Engineer: The target is N(4)-acetylcytidine amidohydrolase from Shewanella sp.: MLTKITFFERFEQDILSGAKTITLRDEAESHVFAGQILPVSTFEDDRWFCDIEVIEVVPVLFSELTEQHAAQENMTLPELRRVIQEIYPGLEQLFQIRFCLVQ

The starting antibody Fv, numbered sequentially along each chain, is: VH: QLQLQESGPGLVKPSETLTLTCTVSGGSVSSSGSDSVWIRQPPGKGLEWIGHIDYRGNTYYNPSLKSRVTVSVDTSKNQFSLKLNSVAATDTALYYCARLLMFFDIVRIDIWGQGTLVTVSS VL: QSALTQPASVSGSPGQSITISCTGTSSDIGGSEGVSWYQQHPGKAPELMIYKVSERPSGVSDRFSGSKSGNTASLTISGLQAEDEADYYCSSYAGGNTVVFGGGTKLTVL

Computed backbone of the complex, before any changes:
Amino acid sequence: MLTKITFFERFEQDILSGAKTITLRDEAESHVFAGQILPVSTFEDDRWFCDIEVIEVVPVLFSELTEQHAAQENMTLPELRRVIQEIYPGLEQLFQIRFCLVQ
Amino acid sequence: QLQLQESGPGLVKPSETLTLTCTVSGGSVSSSGSDSVWIRQPPGKGLEWIGHIDYRGNTYYNPSLKSRVTVSVDTSKNQFSLKLNSVAATDTALYYCARLLMFFDIVRIDIWGQGTLVTVSS
Amino acid sequence: QSALTQPASVSGSPGQSITISCTGTSSDIGGSEGVSWYQQHPGKAPELMIYKVSERPSGVSDRFSGSKSGNTASLTISGLQAEDEADYYCSSYAGGNTVVFGGGTKLTVL
């Protein structure tokens, strides 16, 4: 089980404002559960900036990615599929994590 | 598939402005998973980050160059550009444009142009 | 300006293993997951060999491996081959959206 989760600094304000509540992750970063509280730090220098609560974790097949999944990553669907294939050639499954900010 | 090609003058006079353009093909210059990056390498020396621009238009610059540098995007031409004001001999370098992939928990500069040599000389 | 510290040169014989170090601070190597390594042959653009400390992009030989301990990252090349002779740069994506490079290491294969 993960004991923390990181995001790029560029997403910090989106998370703190509630504008970003979903992230798409590979299997290695999918080992979380509904109700779990996770400290969040920056990818760039491991600076804590909030806690989140995991609301749900939903497996998503690569072949079944939608325009909505891509829009949540601020991409078109072709762009999302291309980036995933560049990083993870042959990857078949991703995980969508929905979360909310803990105060 | 994604390819980057630098273009611009090979020779610039001291105190003038260097302008370089990077043409992106096989993909979009504006994507949340990719930043557009300029890096240079003086002859016989190491790599130096100049700056980059993210999908929202935020720019980030090497503090040593910040007062003289501007990076911008033209989505209609699928290009991004570097302007470096008030050049001196120490700005002579091979200039690269590159893609900084930022997605999930991945950051890497994985696609580079071939580089264009810029000489600053009177 | 901050730079990551690499040895100026390293050498090895074919078939041996060598390690190139990259030392920074807690703000650029220690705390960052975005540590990368680049290989540059003469007259060529740099090529990504390692990202996220230890990950290899598709197509890069498993002879290349990366690690980090404290504020020092390491690139290890096993089974050294003549084509591994090149310049190697470490890099970090650090706080404030900054990119930091090491000074580079020339690898000679004897």

All structures and binding outcomes here are computational predictions, and none is measured.

The first round makes heavy-chain F103V and I106S. F103 nestles among target E73, M75, L80, V83, I84 and I87, while I106 rests against target I87. What happens?

Analyst: It ranks worse, so the start remains the running best. Valine reaches only target M75, V83 and I87, and serine makes little contact. Lost hydrophobic burial is the likely cost, though either substitution could be responsible.

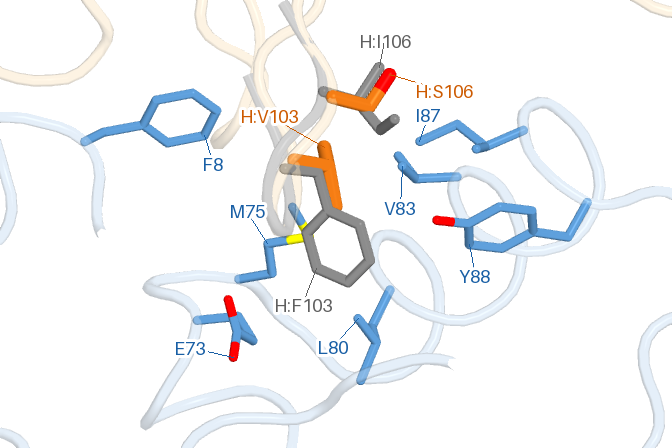
Heavy-chain F103V and I106S near target M75, V83 and I87, with old side chains gray, new ones orange and target residues blue. These views use one predicted model apiece and draw its polar contacts as dashes; some don't hold up in repeat predictions, and the text doesn't count them.

Engineer: What about heavy-chain D105N and R108Y? D105 touches target F43 and lies near E29; R108 grazes target E86 and I87.

Analyst: A slight predicted gain, and both carry forward. N105 keeps its contact with target F43 and hydrogen-bonds to the backbone and side chain of target T6. Y108 stays peripheral, and light-chain K52 gains a salt bridge to target E29. A neutral amide probably suits this acidic neighborhood better than a carboxylate.

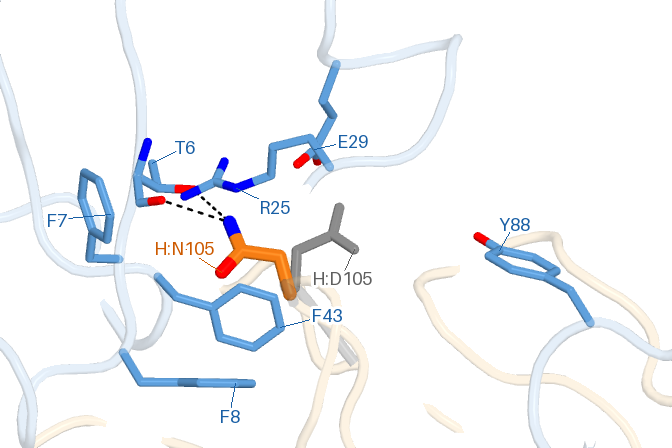
Heavy-chain D105N near target T6, E29 and F43.

Engineer: Next are light-chain G31A and V35I. G31 shares a backbone hydrogen bond with target D46; V35 has no stable contact.

Analyst: This ranks better and becomes the running best. Neither new residue steadily touches the target, so their own contacts don't explain it. Elsewhere, heavy-chain S32 and N105 gain hydrogen bonds to target R10 and E29, respectively.

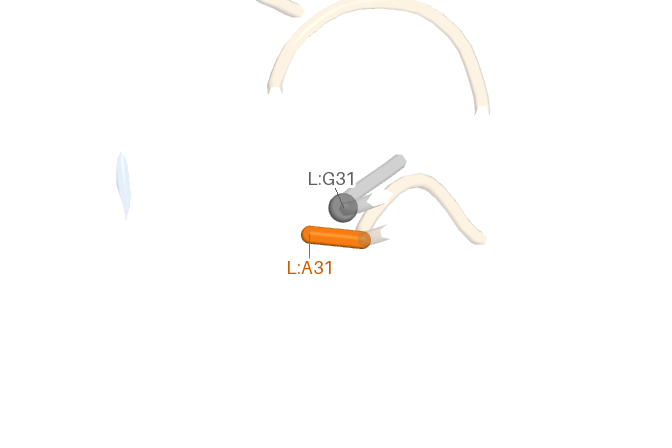
Light-chain G31A, with the old binder overlaid on the new pose and no target residue close enough to draw.

Engineer: And heavy-chain I106L with light-chain N97R? I106 now skims target F8, I87 and Y88, and N97 hydrogen-bonds to target E9.

Analyst: The ranking is about level, and neither is kept. Leucine remains marginal. Arginine forms a salt bridge with target E9 and touches R10 and E44, but heavy-chain D35 loses its bridge to target R10, perhaps cancelling the benefit.

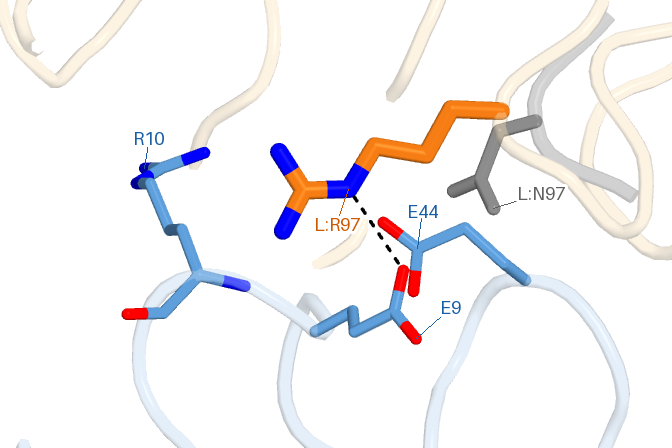
Light-chain N97R near target E9, R10 and E44.

Engineer: How do heavy-chain S31Y and D54W fare? Both old residues brush target R10, and S31 also brushes target M75 and E79.

Analyst: They bring a large predicted loss. Y31 hydrogen-bonds to the target backbone at E79 and V83, and W54 lies against target R10 and F11. However, heavy-chain S32 loses contacts with target R10, E73 and N74, so the bulky rings may displace its loop.

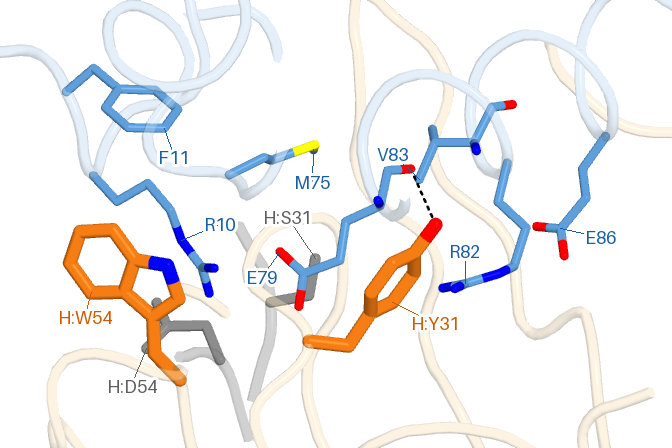
Heavy-chain S31Y and D54W near target R10, F11, E79 and V83.

Engineer: Take heavy-chain S34T and F103W. S34 just reaches target R10, and F103 occupies the hydrophobic patch around target M75 and V83.

Analyst: The calculation disfavors the pair. T34 has no steady contact. W103 hydrogen-bonds to target E73 and extends to Y88 and L94, yet heavy-chain S32 loses the same contacts as in the previous round. Tryptophan may be too large to fit without disturbing its neighbors.

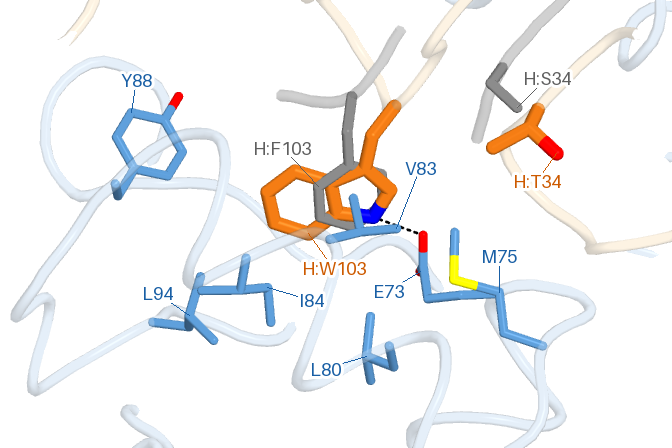
Heavy-chain F103W and S34T with target E73, M75, Y88 and L94.

Engineer: What of heavy-chain S34M and M102I? S34 has that faint contact with target R10, while M102 leans on target F8 and R10.

Analyst: The design ranks far worse. The pose shifts, M34 meets target M75, and I102 retains only target F8. Branched isoleucine may fail to follow target R10 as flexible methionine does, or M34 may push the binder aside.

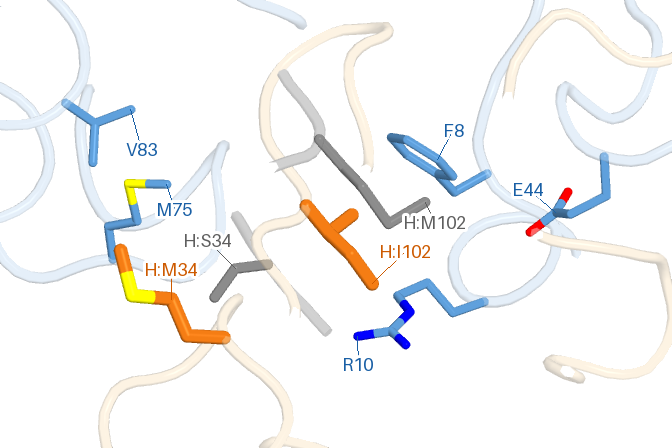
Heavy-chain M102I and S34M near target F8, R10 and M75.

Engineer: This round pairs heavy-chain L101N with light-chain N97G. L101 contacts target V83 and I87; N97 hydrogen-bonds to target E9.

Analyst: There is essentially no predicted change, and the running best stands. Both new residues make only glancing contact, while heavy-chain D54 gains a salt bridge to target R10. That may compensate, or the old contacts may matter little.

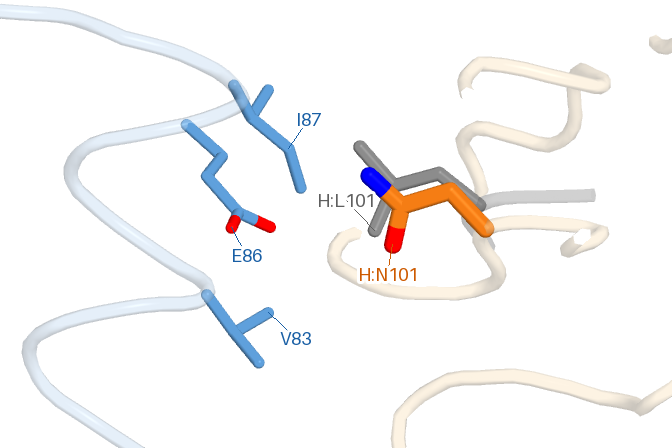
Heavy-chain L101N near target V83, E86 and I87.

Engineer: And heavy-chain G26W with light-chain A94K? The old residues scarcely reach target R82 and E44, respectively.

Analyst: It ranks about the same, so neither stays. The larger side chains engage those residues no more closely, probably because they sit at the rim.

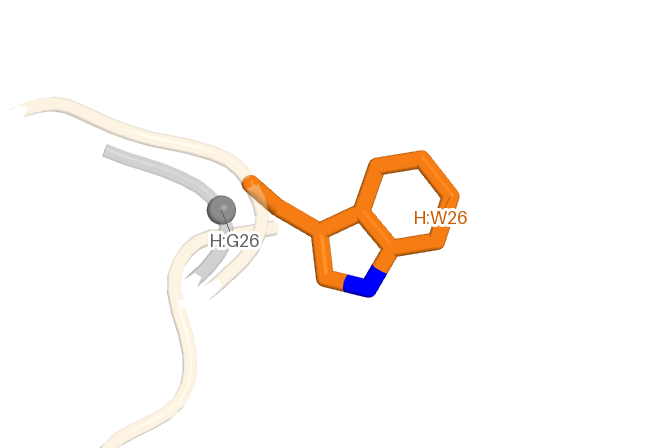
Heavy-chain G26W, with no target residue close enough to draw.

Engineer: Now heavy-chain F103V and N105D. F103 fills its hydrophobic patch; N105 hydrogen-bonds to target T6 and E29 and touches F43.

Analyst: This is strongly disfavored by the calculation. V103 holds only target M75 and V83. D105 loses the hydrogen bonds and puts negative charge beside target E29. Poorer filling and repulsion probably both contribute.

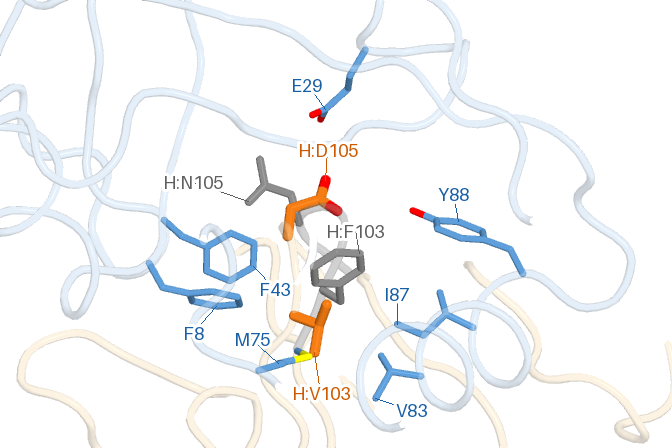
Heavy-chain F103V and N105D near target E29, F43, M75 and V83.

Engineer: How about heavy-chain F104M and I109M? F104 contacts target L24, R25, D26, I84, Y88 and L94; I109 has no lasting contact.

Analyst: It ranks slightly better, and both join the running best. M104 keeps target L24, R25, D26 and L94, while M109 stays off the interface. Heavy-chain I106 regains target I87, and light-chain A31 meets target D45. A flexible side chain may let the loop settle, but neither substitution is tested alone.

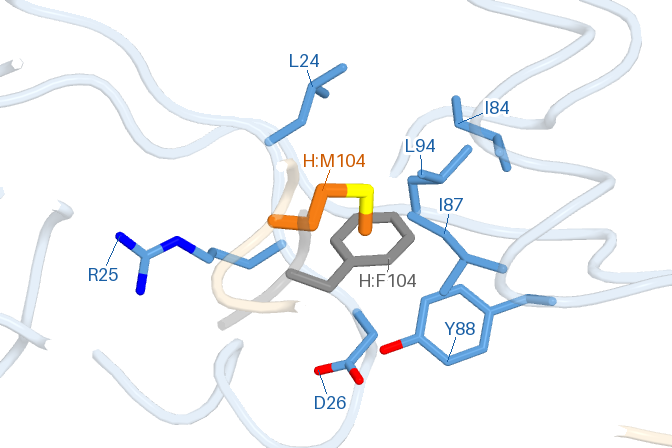
Heavy-chain F104M near target L24, R25, D26 and L94.

Engineer: Consider heavy-chain D35Y and light-chain S58M. D35 forms a salt bridge with target R10, and S58 touches target P89.

Analyst: That gives a predicted loss. M58 still touches target P89, but Y35 hardly reaches target R10, and heavy-chain S32 loses its hydrogen bonds to the target backbone. Removing the charge pair is a plausible cause.

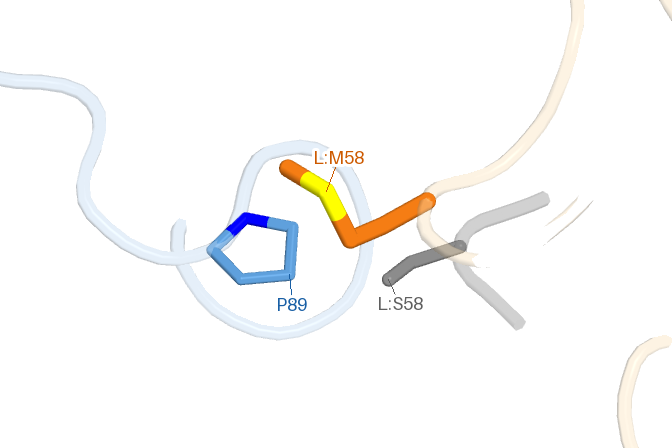
Light-chain S58M beside target P89.

Engineer: What about heavy-chain N105D with light-chain A31G? N105 hydrogen-bonds to target T6 and touches F43; A31 rests against target D45.

Analyst: The pair ranks far worse. D105 gives up target T6 and sits near target D26 and E29, while light-chain K52 loses its salt bridge. G31 makes only faint contacts. Repulsion again seems likely, though glycine may share the blame.

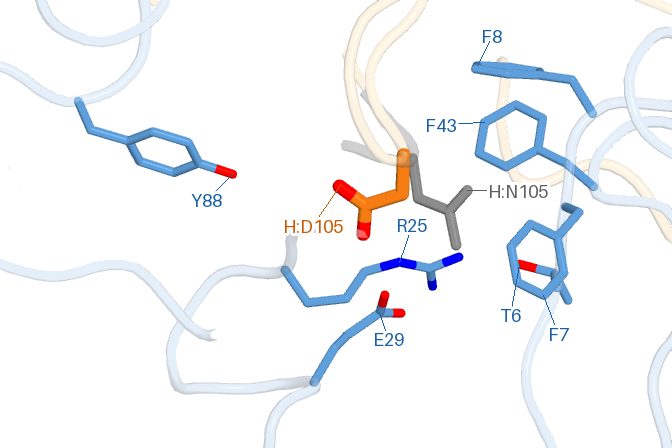
Heavy-chain N105D near target T6, E29 and F43.

Engineer: And heavy-chain R56E with M102A? R56 pairs with target D14, and M102 lies along target F8 and R10.

Analyst: The predicted loss is large. E56 has no stable contact, as might be expected of an acid facing an acid. A102 keeps target F8 but trades side-chain contact with target R10 for a backbone hydrogen bond, and heavy-chain D35 loses its bridge there. The broken salt bridges and reduced packing may all count.

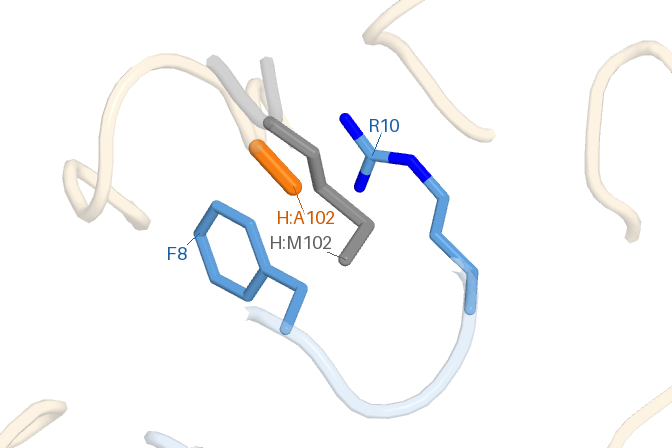
Heavy-chain M102A near target F8 and R10.

Engineer: How do heavy-chain M104F and N105D do? M104 contacts target L24, R25, D26 and L94, and N105 engages target T6 and F43.

Analyst: The calculation heavily disfavors them. F104 now contacts target R25 and E29, and D105 keeps only target F43. Since earlier running bests accommodate F104, and every return to D105 accompanies a large loss, aspartate is the likelier cause.

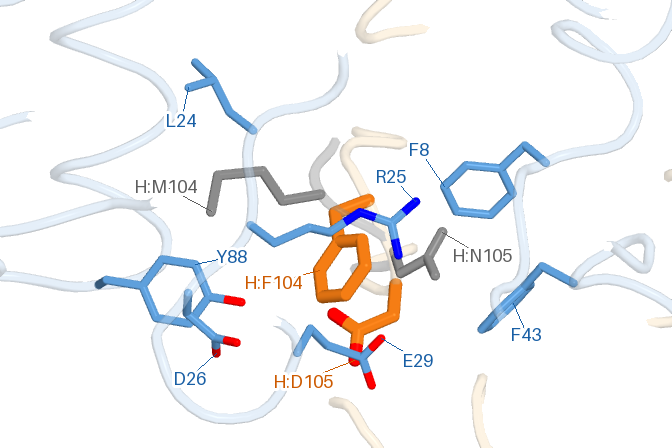
Heavy-chain M104F and N105D near target R25, E29 and F43.

Engineer: Which design is best overall?

Analyst: The one carrying heavy-chain F104M, D105N, R108Y and I109M with light-chain G31A and V35I. It ranks far better than the start, with a confidently predicted interface: VH: QLQLQESGPGLVKPSETLTLTCTVSGGSVSSSGSDSVWIRQPPGKGLEWIGHIDYRGNTYYNPSLKSRVTVSVDTSKNQFSLKLNSVAATDTALYYCARLLMFMNIVYMDIWGQGTLVTVSS VL: QSALTQPASVSGSPGQSITISCTGTSSDIGASEGISWYQQHPGKAPELMIYKVSERPSGVSDRFSGSKSGNTASLTISGLQAEDEADYYCSSYAGGNTVVFGGGTKLTVL

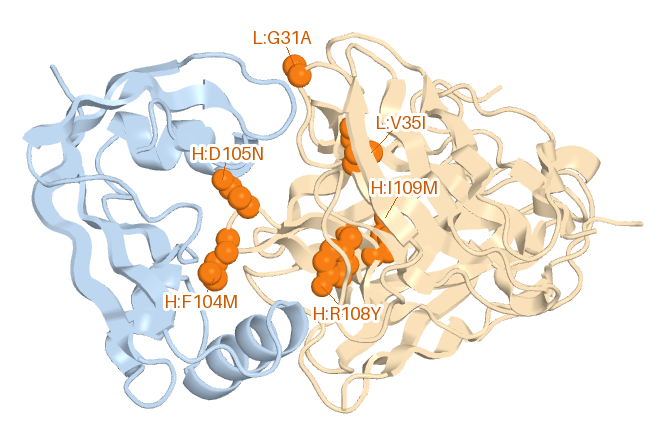
The final complex, with the target pale blue, the binder pale orange and side chains that differ from the start as orange spheres.

Engineer: What does this target want from a binder?

Analyst: Substitutions come in pairs here, so individual preferences are inferences. The predictions favor an interface centered on heavy-chain CDR-H3: methionine at 102 along target F8 and R10, phenylalanine at 103 in the helical hydrophobic patch, methionine or phenylalanine at 104 by target L24 and L94, and neutral asparagine at 105 to hydrogen-bond with target T6.

Around that core, they favor heavy-chain D35 and R56 opposite target R10 and D14, light-chain K52 opposite target E29, and heavy-chain S32 against the target backbone at E73 and N74. In the heavy chain, they disfavor acids at 105 or 56, shorter side chains at 102, valine or tryptophan at 103, and bulky rings at 31, 35 or 54, even where these add contacts.